The starting design was a nanobody (VHH) set against a largely helical face of an acyl carrier protein from Paenibacillus, which it met with all three CDR loops and part of its framework.

Target sequence: MNLQEFTKAFEEIVMVEEGTVQLTTELSSLDDWDSLSRASLLSVFEESFQLKVEESIVRNAATFQDIIDIVKDKLES

Starting nanobody: QVQLQESGGGLVQPGGSLRLSCAASGRISSNYNGSWFRQAPGKEREFVAVALGRGGFTFYADSVQGRFTVSRDDAKNTVYLQMNSLKPEDTAVYYCAIRFRVGGRRSVEYWGQGTQVTVSS

Here is the predicted structure of the unmutated complex.
Amino acid sequence: MNLQEFTKAFEEIVMVEEGTVQLTTELSSLDDWDSLSRASLLSVFEESFQLKVEESIVRNAATFQDIIDIVKDKLES
Amino acid sequence: QVQLQESGGGLVQPGGSLRLSCAASGRISSNYNGSWFRQAPGKEREFVAVALGRGGFTFYADSVQGRFTVSRDDAKNTVYLQMNSLKPEDTAVYYCAIRFRVGGRRSVEYWGQGTQVTVSS
């Protein structure tokens, strides 16, 4: 999974239009950044990147850059 | 007002299969996320699977990967969970959730009442 595909999956999880999420986007500004969305995101990490990430790590993220930093070494180019 | 009706649960032997259905009554967006959760007695509710939007991304909990398949039939506003190679550990009440956007950047979330799945010899 490359950066574009991951960003699109994230946008679908948090119920926003394609192109809405930028690296600087504050996650607290996303109305649907909640426990349901975080559960879905953790499943992306496990299935697409073989990463087991604690929910608290994603809950404590402030920006989309923080989410990308978790997976950037696993993203395809 | 949207109501979700889950069906397809029941008693099955280990190694068996079940197909759960979650039918939405009422008006929903064609661009919805459908997800499944489960709760075993004495445990917290846990994520099982999600089918994202019309784009068709699907994701699964590690414990069900390769055995369960989530899908959507948008003509029927129905989310399915095909469960194969069932294990006693899959015994739980299974809940469907549907989330979709209504106007602006707001979304709504609906949950079903749950359907019991029991895997036992």

All structures were computed, and every verdict on binding came from a predicted rating of the interface, not from measurement. Numbering is sequential along each chain and follows no antibody scheme.

In the binder's CDR1, Asn33 hydrogen-bonded to the backbone of target Glu12. In CDR2, Leu52 lay against target Glu12 and Ile13, Phe57 against Ala9, and Phe59 against Met1, Ser43, Val44 and Glu47. Framework Phe37 and Phe47 covered target Leu36, Ala39 and Ser43. From CDR3, Arg99 formed salt bridges with target Asp32 and Asp34, while Arg101 held target Met15.

## Variant 1: position 107

The CDR3 change p.Ser107Tyr was predicted to be strongly deleterious. Serine had hydrogen-bonded to target Asp32, whereas the tyrosine variant could not be placed reliably on the target. An aromatic ring may have been too bulky beside this acidic loop.

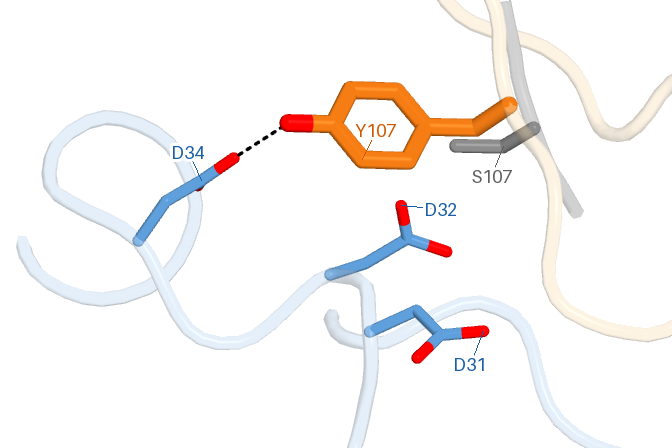
The change p.Ser107Tyr, with the old side chain in gray, the new one in orange, and target Asp31, Asp32 and Asp34 in blue. Throughout, dashed lines are the polar contacts of just the one model drawn; the discussion ignores those that don't recur across predictions.

## Variant 2: position 52

In CDR2, p.Leu52Ala greatly underperformed the starting design in silico. Leucine had rested on target Glu12 and Ile13, and with alanine no dependable binding arrangement emerged. A lone methyl group probably left too much of that helix uncovered.

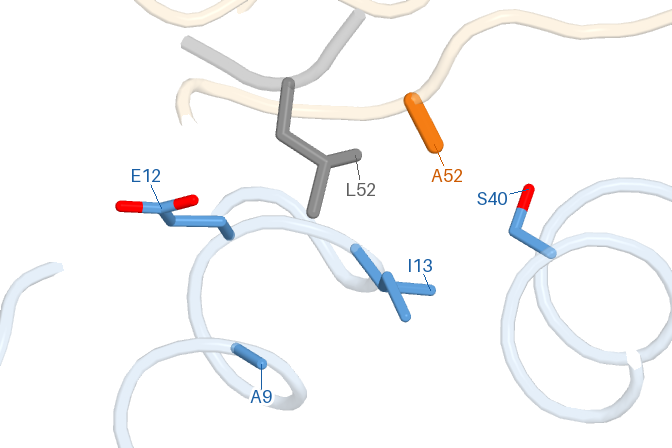
The change p.Leu52Ala beside target Ala9, Glu12, Ile13 and Ser40.

## Variant 3: position 57

With p.Phe57Trp in CDR2, the modelled interface improved. Phenylalanine had touched only target Ala9, while tryptophan spread across Glu5, Lys8, Ala9 and Glu12. The broader ring plausibly suited a helix where small alanine sits among the long carbon stems of charged residues. This variant became the current lead.

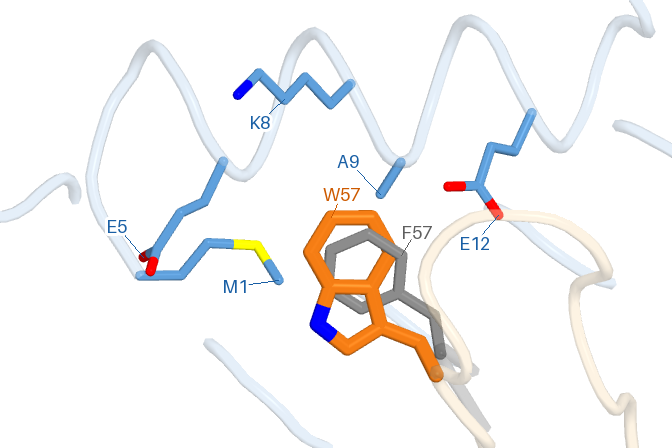
The change p.Phe57Trp with target Met1, Glu5, Lys8, Ala9 and Glu12.

## Variant 4: positions 55 and 57

Together, p.Gly55His and p.Trp57Ala were expected to reduce affinity relative to the current lead. In CDR2, His55 hydrogen-bonded to target Lys8, replacing glycine's backbone bond to Glu12. Ala57 made no lasting contact, and binder Leu52 lost its packing against Glu12. Removing the ring was a likely cost, although the changes were not separated.

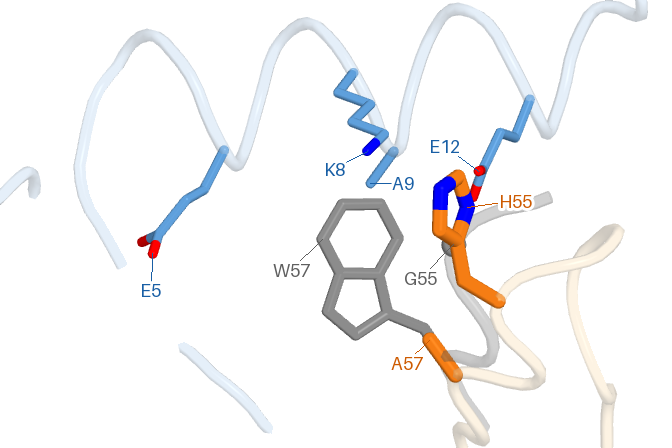
The changes p.Trp57Ala and p.Gly55His near target Glu5, Lys8, Ala9 and Glu12.

## Variant 5: positions 55 and 107

The pair p.Gly55Arg and p.Ser107Ala was superior by the score, and both were carried forward. Arg55 kept the backbone bond to target Glu12, lay along Lys8 and Glu12, and added salt bridges to Glu12 and Glu18, despite the nearby positive charge of Lys8. Ala107 stayed against target Met15 and bonded to Asp32 through its own backbone, while binder Arg101 regained a bond to the Met15 backbone. The salt bridges offered an attractive explanation, but neither change could be credited alone.

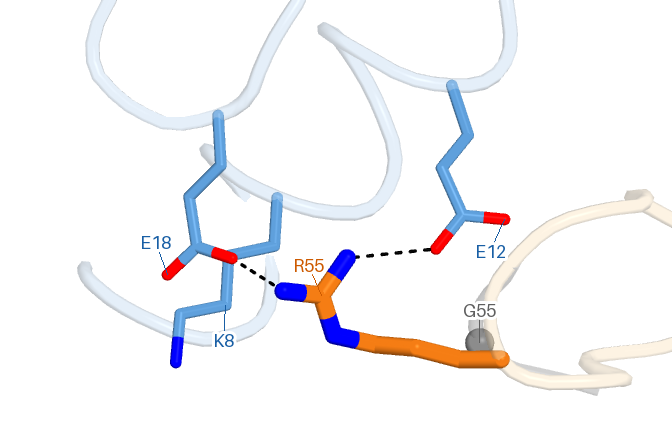
The change p.Gly55Arg among target Lys8, Glu12 and Glu18.

## Variant 6: position 107

The modelled interface deteriorated sharply with p.Ala107Arg. Alanine had contacted target Met15 and Asp32, but the arginine variant had no trustworthy placement. A positive charge might seem suited to a loop of aspartates, yet this result and the earlier tyrosine suggested that size mattered more.

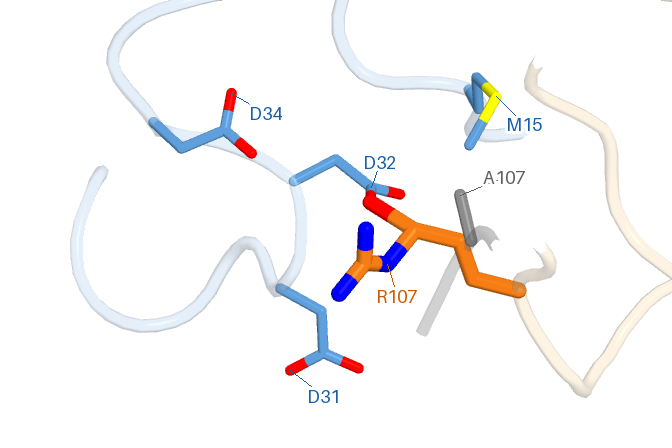
The change p.Ala107Arg beside target Met15, Asp31, Asp32 and Asp34.

## Variant 7: position 54

The CDR2 change p.Arg54Met was expected to reduce affinity greatly. Arginine had leaned on target Glu12 and bonded to it through the binder backbone, whereas methionine only grazed it. Losing a positive charge near several glutamates may have loosened the loop, although Arg54 had formed no salt bridge.

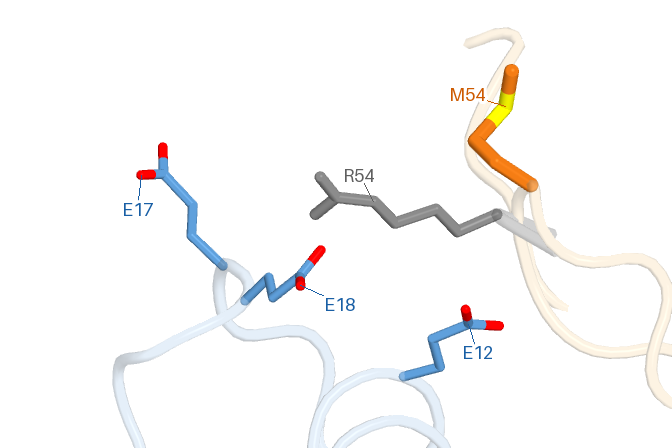
The change p.Arg54Met with target Glu12, Glu17 and Glu18.

## Variant 8: position 55

By the score, p.Arg55Lys was far inferior to the current lead. Lysine still touched target Glu12 and sat near the like charge of Lys8, but lost the backbone bond and the salt bridges to Glu12 and Glu18. A new contact between binder Arg106 and target Asp31 did not compensate. Charge alone was apparently insufficient without arginine's reach and broad guanidinium group.

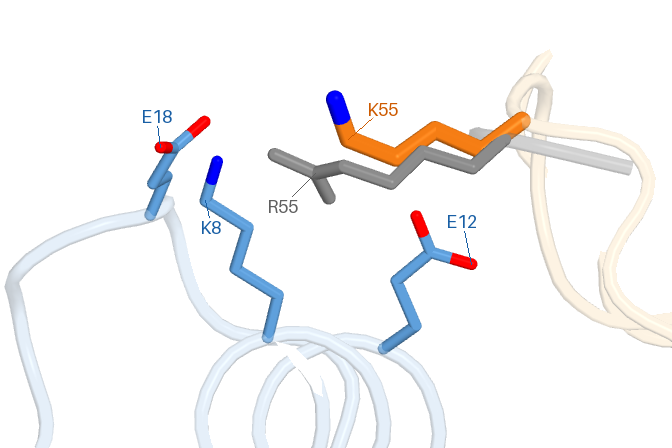
The change p.Arg55Lys near target Lys8, Glu12 and Glu18.

## Variant 9: positions 52 and 58

Combining p.Leu52Phe and p.Thr58Arg in CDR2 was predicted to be highly deleterious. The binder shifted, with Phe52 leaving target Glu12 to lie against Ile13, Ser40 and Val44. Thr58 had only brushed target Glu47, whereas the Arg58 backbone bonded to Ser43. Binder Phe47 and Val50 took over target Leu36 from Phe37, and Asn33 lost its bond to the Glu12 backbone. The new contacts apparently could not repay the disturbance.

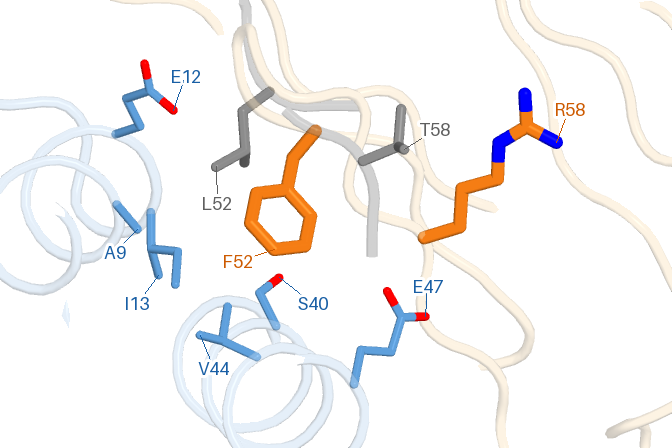
The changes p.Leu52Phe and p.Thr58Arg with target Glu12, Ile13, Ser40, Val44 and Glu47.

## Variant 10: position 101

In CDR3, p.Arg101Lys outperformed the current lead in silico and was kept. Like arginine, lysine rested on target Met15, hydrogen-bonded to its backbone and formed a salt bridge with Asp32. The contacts therefore did not explain the gain.

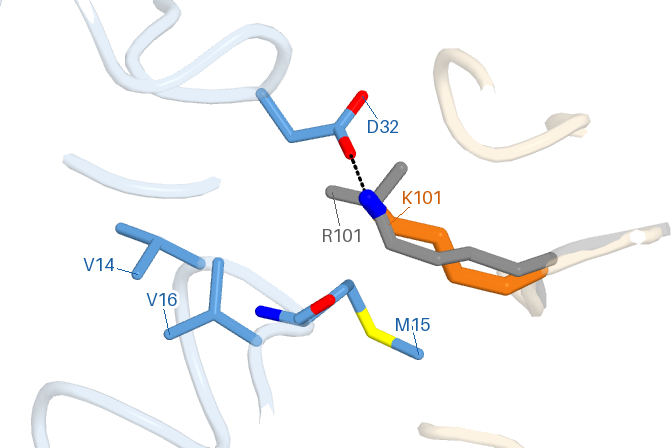
The change p.Arg101Lys beside target Val14, Met15, Val16 and Asp32.

## Variant 11: positions 34 and 109

The combination of p.Gly34Val and p.Glu109Thr was expected to enhance affinity, and it became the current lead. Binder position 34, in CDR1, had no persistent target contact before or after. In CDR3, Glu109 had lain on target Leu36, close to the like charge of Asp34, while neutral threonine merely skimmed Leu36. Relief of repulsion was plausible, but valine could also have helped from within the nanobody.

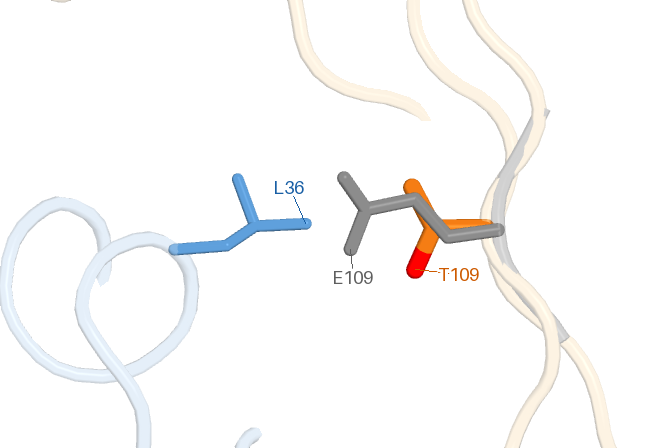
The change p.Glu109Thr next to target Leu36.

## Variant 12: positions 52 and 54

With p.Leu52Phe and p.Arg54Met together, the modelled interface deteriorated. Phe52 retained leucine's contacts with target Ala9, Glu12 and Ile13, and Met54 retained the packing and backbone bond at Glu12. These contacts left the decline unexplained, though each change had already appeared in an inferior variant.

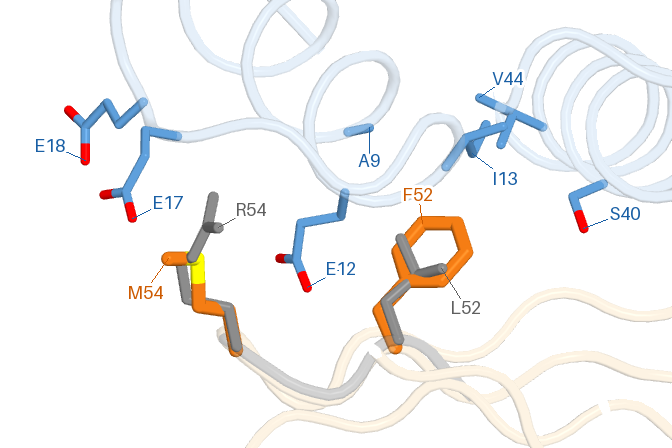
The changes p.Leu52Phe and p.Arg54Met with target Ala9, Glu12, Ile13, Glu17 and Glu18.

## Variant 13: positions 57 and 101

The double reversion p.Trp57Phe and p.Lys101Arg underperformed by a wide margin in silico. Phenylalanine touched target Lys8, Ala9 and Glu12 but missed Glu5. Nearby, binder Arg54 lost its hold on Glu12, and Arg55 its packing on Lys8. Arg101 kept the Met15 contacts and made a salt bridge to target Asp32, which lysine by then lacked. The direction agreed with the earlier single changes at both positions.

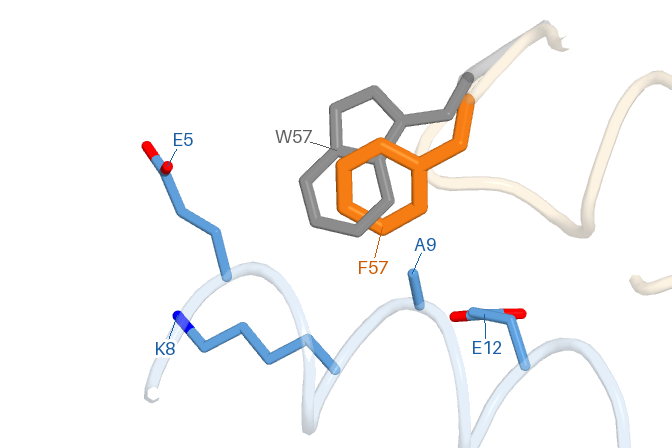
The change p.Trp57Phe against target Glu5, Lys8, Ala9 and Glu12.

## Variant 14: positions 53 and 101

A variant carrying p.Gly53Phe and p.Lys101Leu was inferior by the score. Position 53 in CDR2 hardly reached target Glu12 with either residue. Leu101 still lay on target Met15, but its hydrocarbon side chain could not bond to that backbone, and binder Ala107 lost its bond to Asp32. Those polar losses may have mattered, though Phe53 could have contributed.

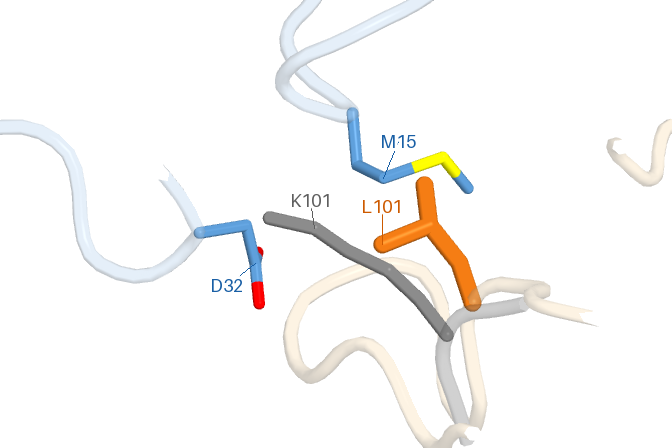
The change p.Lys101Leu near target Met15 and Asp32.

## Variant 15: positions 33 and 59

Introducing p.Asn33Val with p.Phe59Met was predicted to be severely deleterious. No reliable complex emerged, so new contacts could not be read. Valine lacked the amide that had bonded to the backbone of target Glu12, and methionine lacked the ring that had covered Met1, Ser43, Val44 and Glu47. Either loss might have been responsible.

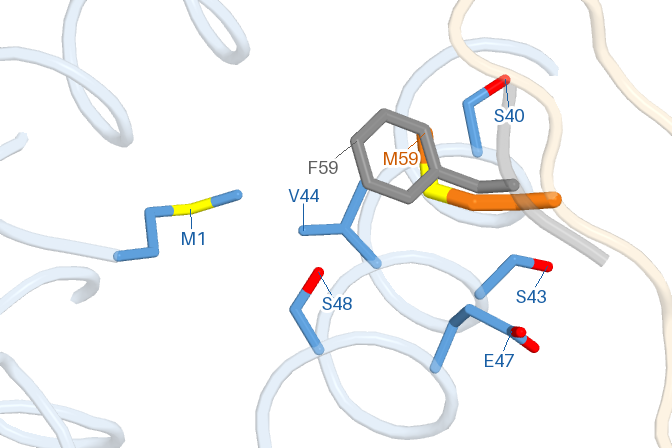
The change p.Phe59Met among target Met1, Ser43, Val44 and Glu47.

## Variant 16: positions 54 and 55

The neighbouring changes p.Arg54Ser and p.Arg55His were expected to reduce affinity. Ser54 preserved the contacts with target Glu12. His55 hydrogen-bonded to Glu12 but gave up the salt bridges and the packing on Lys8. Serine and mostly neutral histidine probably complemented this acidic patch less well than the arginines.

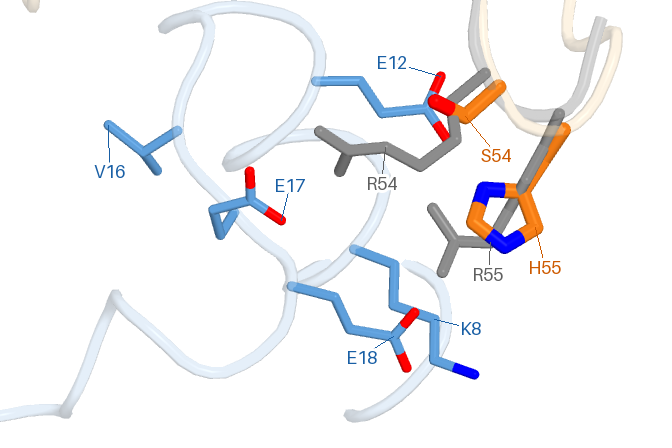
The changes p.Arg55His and p.Arg54Ser with target Lys8, Glu12, Glu17 and Glu18.

## Variant 17: positions 33 and 55

The modelled interface deteriorated greatly with p.Asn33His and p.Arg55Asn. His33 kept the bond to the backbone of target Glu12 and added packing on Ile13 and Met15, but Asn55 scarcely reached Lys8 or Glu12. Although some contacts formed elsewhere, binder Leu52, Trp57 and Phe59 lost target Ala9, Glu5 and Met1, respectively. Losing arginine's salt bridges was a likely cause, without excluding a cost from histidine.

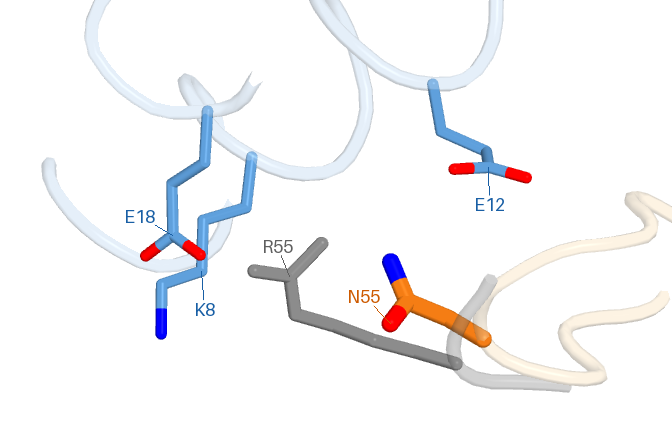
The change p.Arg55Asn beside target Lys8, Glu12 and Glu18.

## The final design and what the predictions favored

Variant 11 was the best overall, far superior to the starting design by the score, with a confidently predicted interface. It carried p.Gly34Val, p.Gly55Arg, p.Phe57Trp, p.Arg101Lys, p.Ser107Ala and p.Glu109Thr.

Final nanobody: QVQLQESGGGLVQPGGSLRLSCAASGRISSNYNVSWFRQAPGKEREFVAVALGRRGWTFYADSVQGRFTVSRDDAKNTVYLQMNSLKPEDTAVYYCAIRFKVGGRRAVTYWGQGTQVTVSS

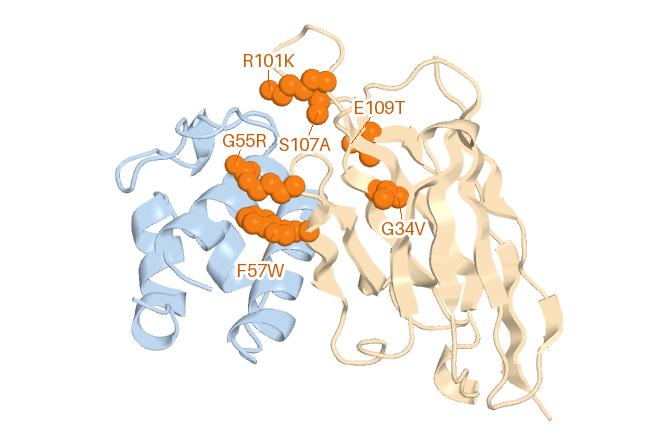
The whole final complex, with the target in pale blue, the binder in pale orange, and side chains that differ from the start as orange spheres.

Around target Glu12, the predictions favored close packing edged with positive charge. The binder supplied a broad tryptophan at 57, a medium-sized leucine at 52, and arginines at 54 and 55, the latter bridging target Glu12 and Glu18. Binder Asn33 added a bond to the target backbone, while Phe37, Phe47 and Phe59 covered the helix running through target Leu36 to Glu47, though none of these was changed alone.

Near target Met15 and the aspartate loop, the predictions favored a positive hydrogen-bond donor at binder position 101, with lysine ahead of arginine, a small residue at 107, and possibly a neutral one at 109. Binder Arg99, never varied, paired with target Asp34. The changes to avoid, by these predictions, were adding bulk at 107, shrinking 52 or 57, and replacing either CDR2 arginine, even with lysine at 55. Phenylalanine at 52 was also suspect, although it appeared only alongside other changes.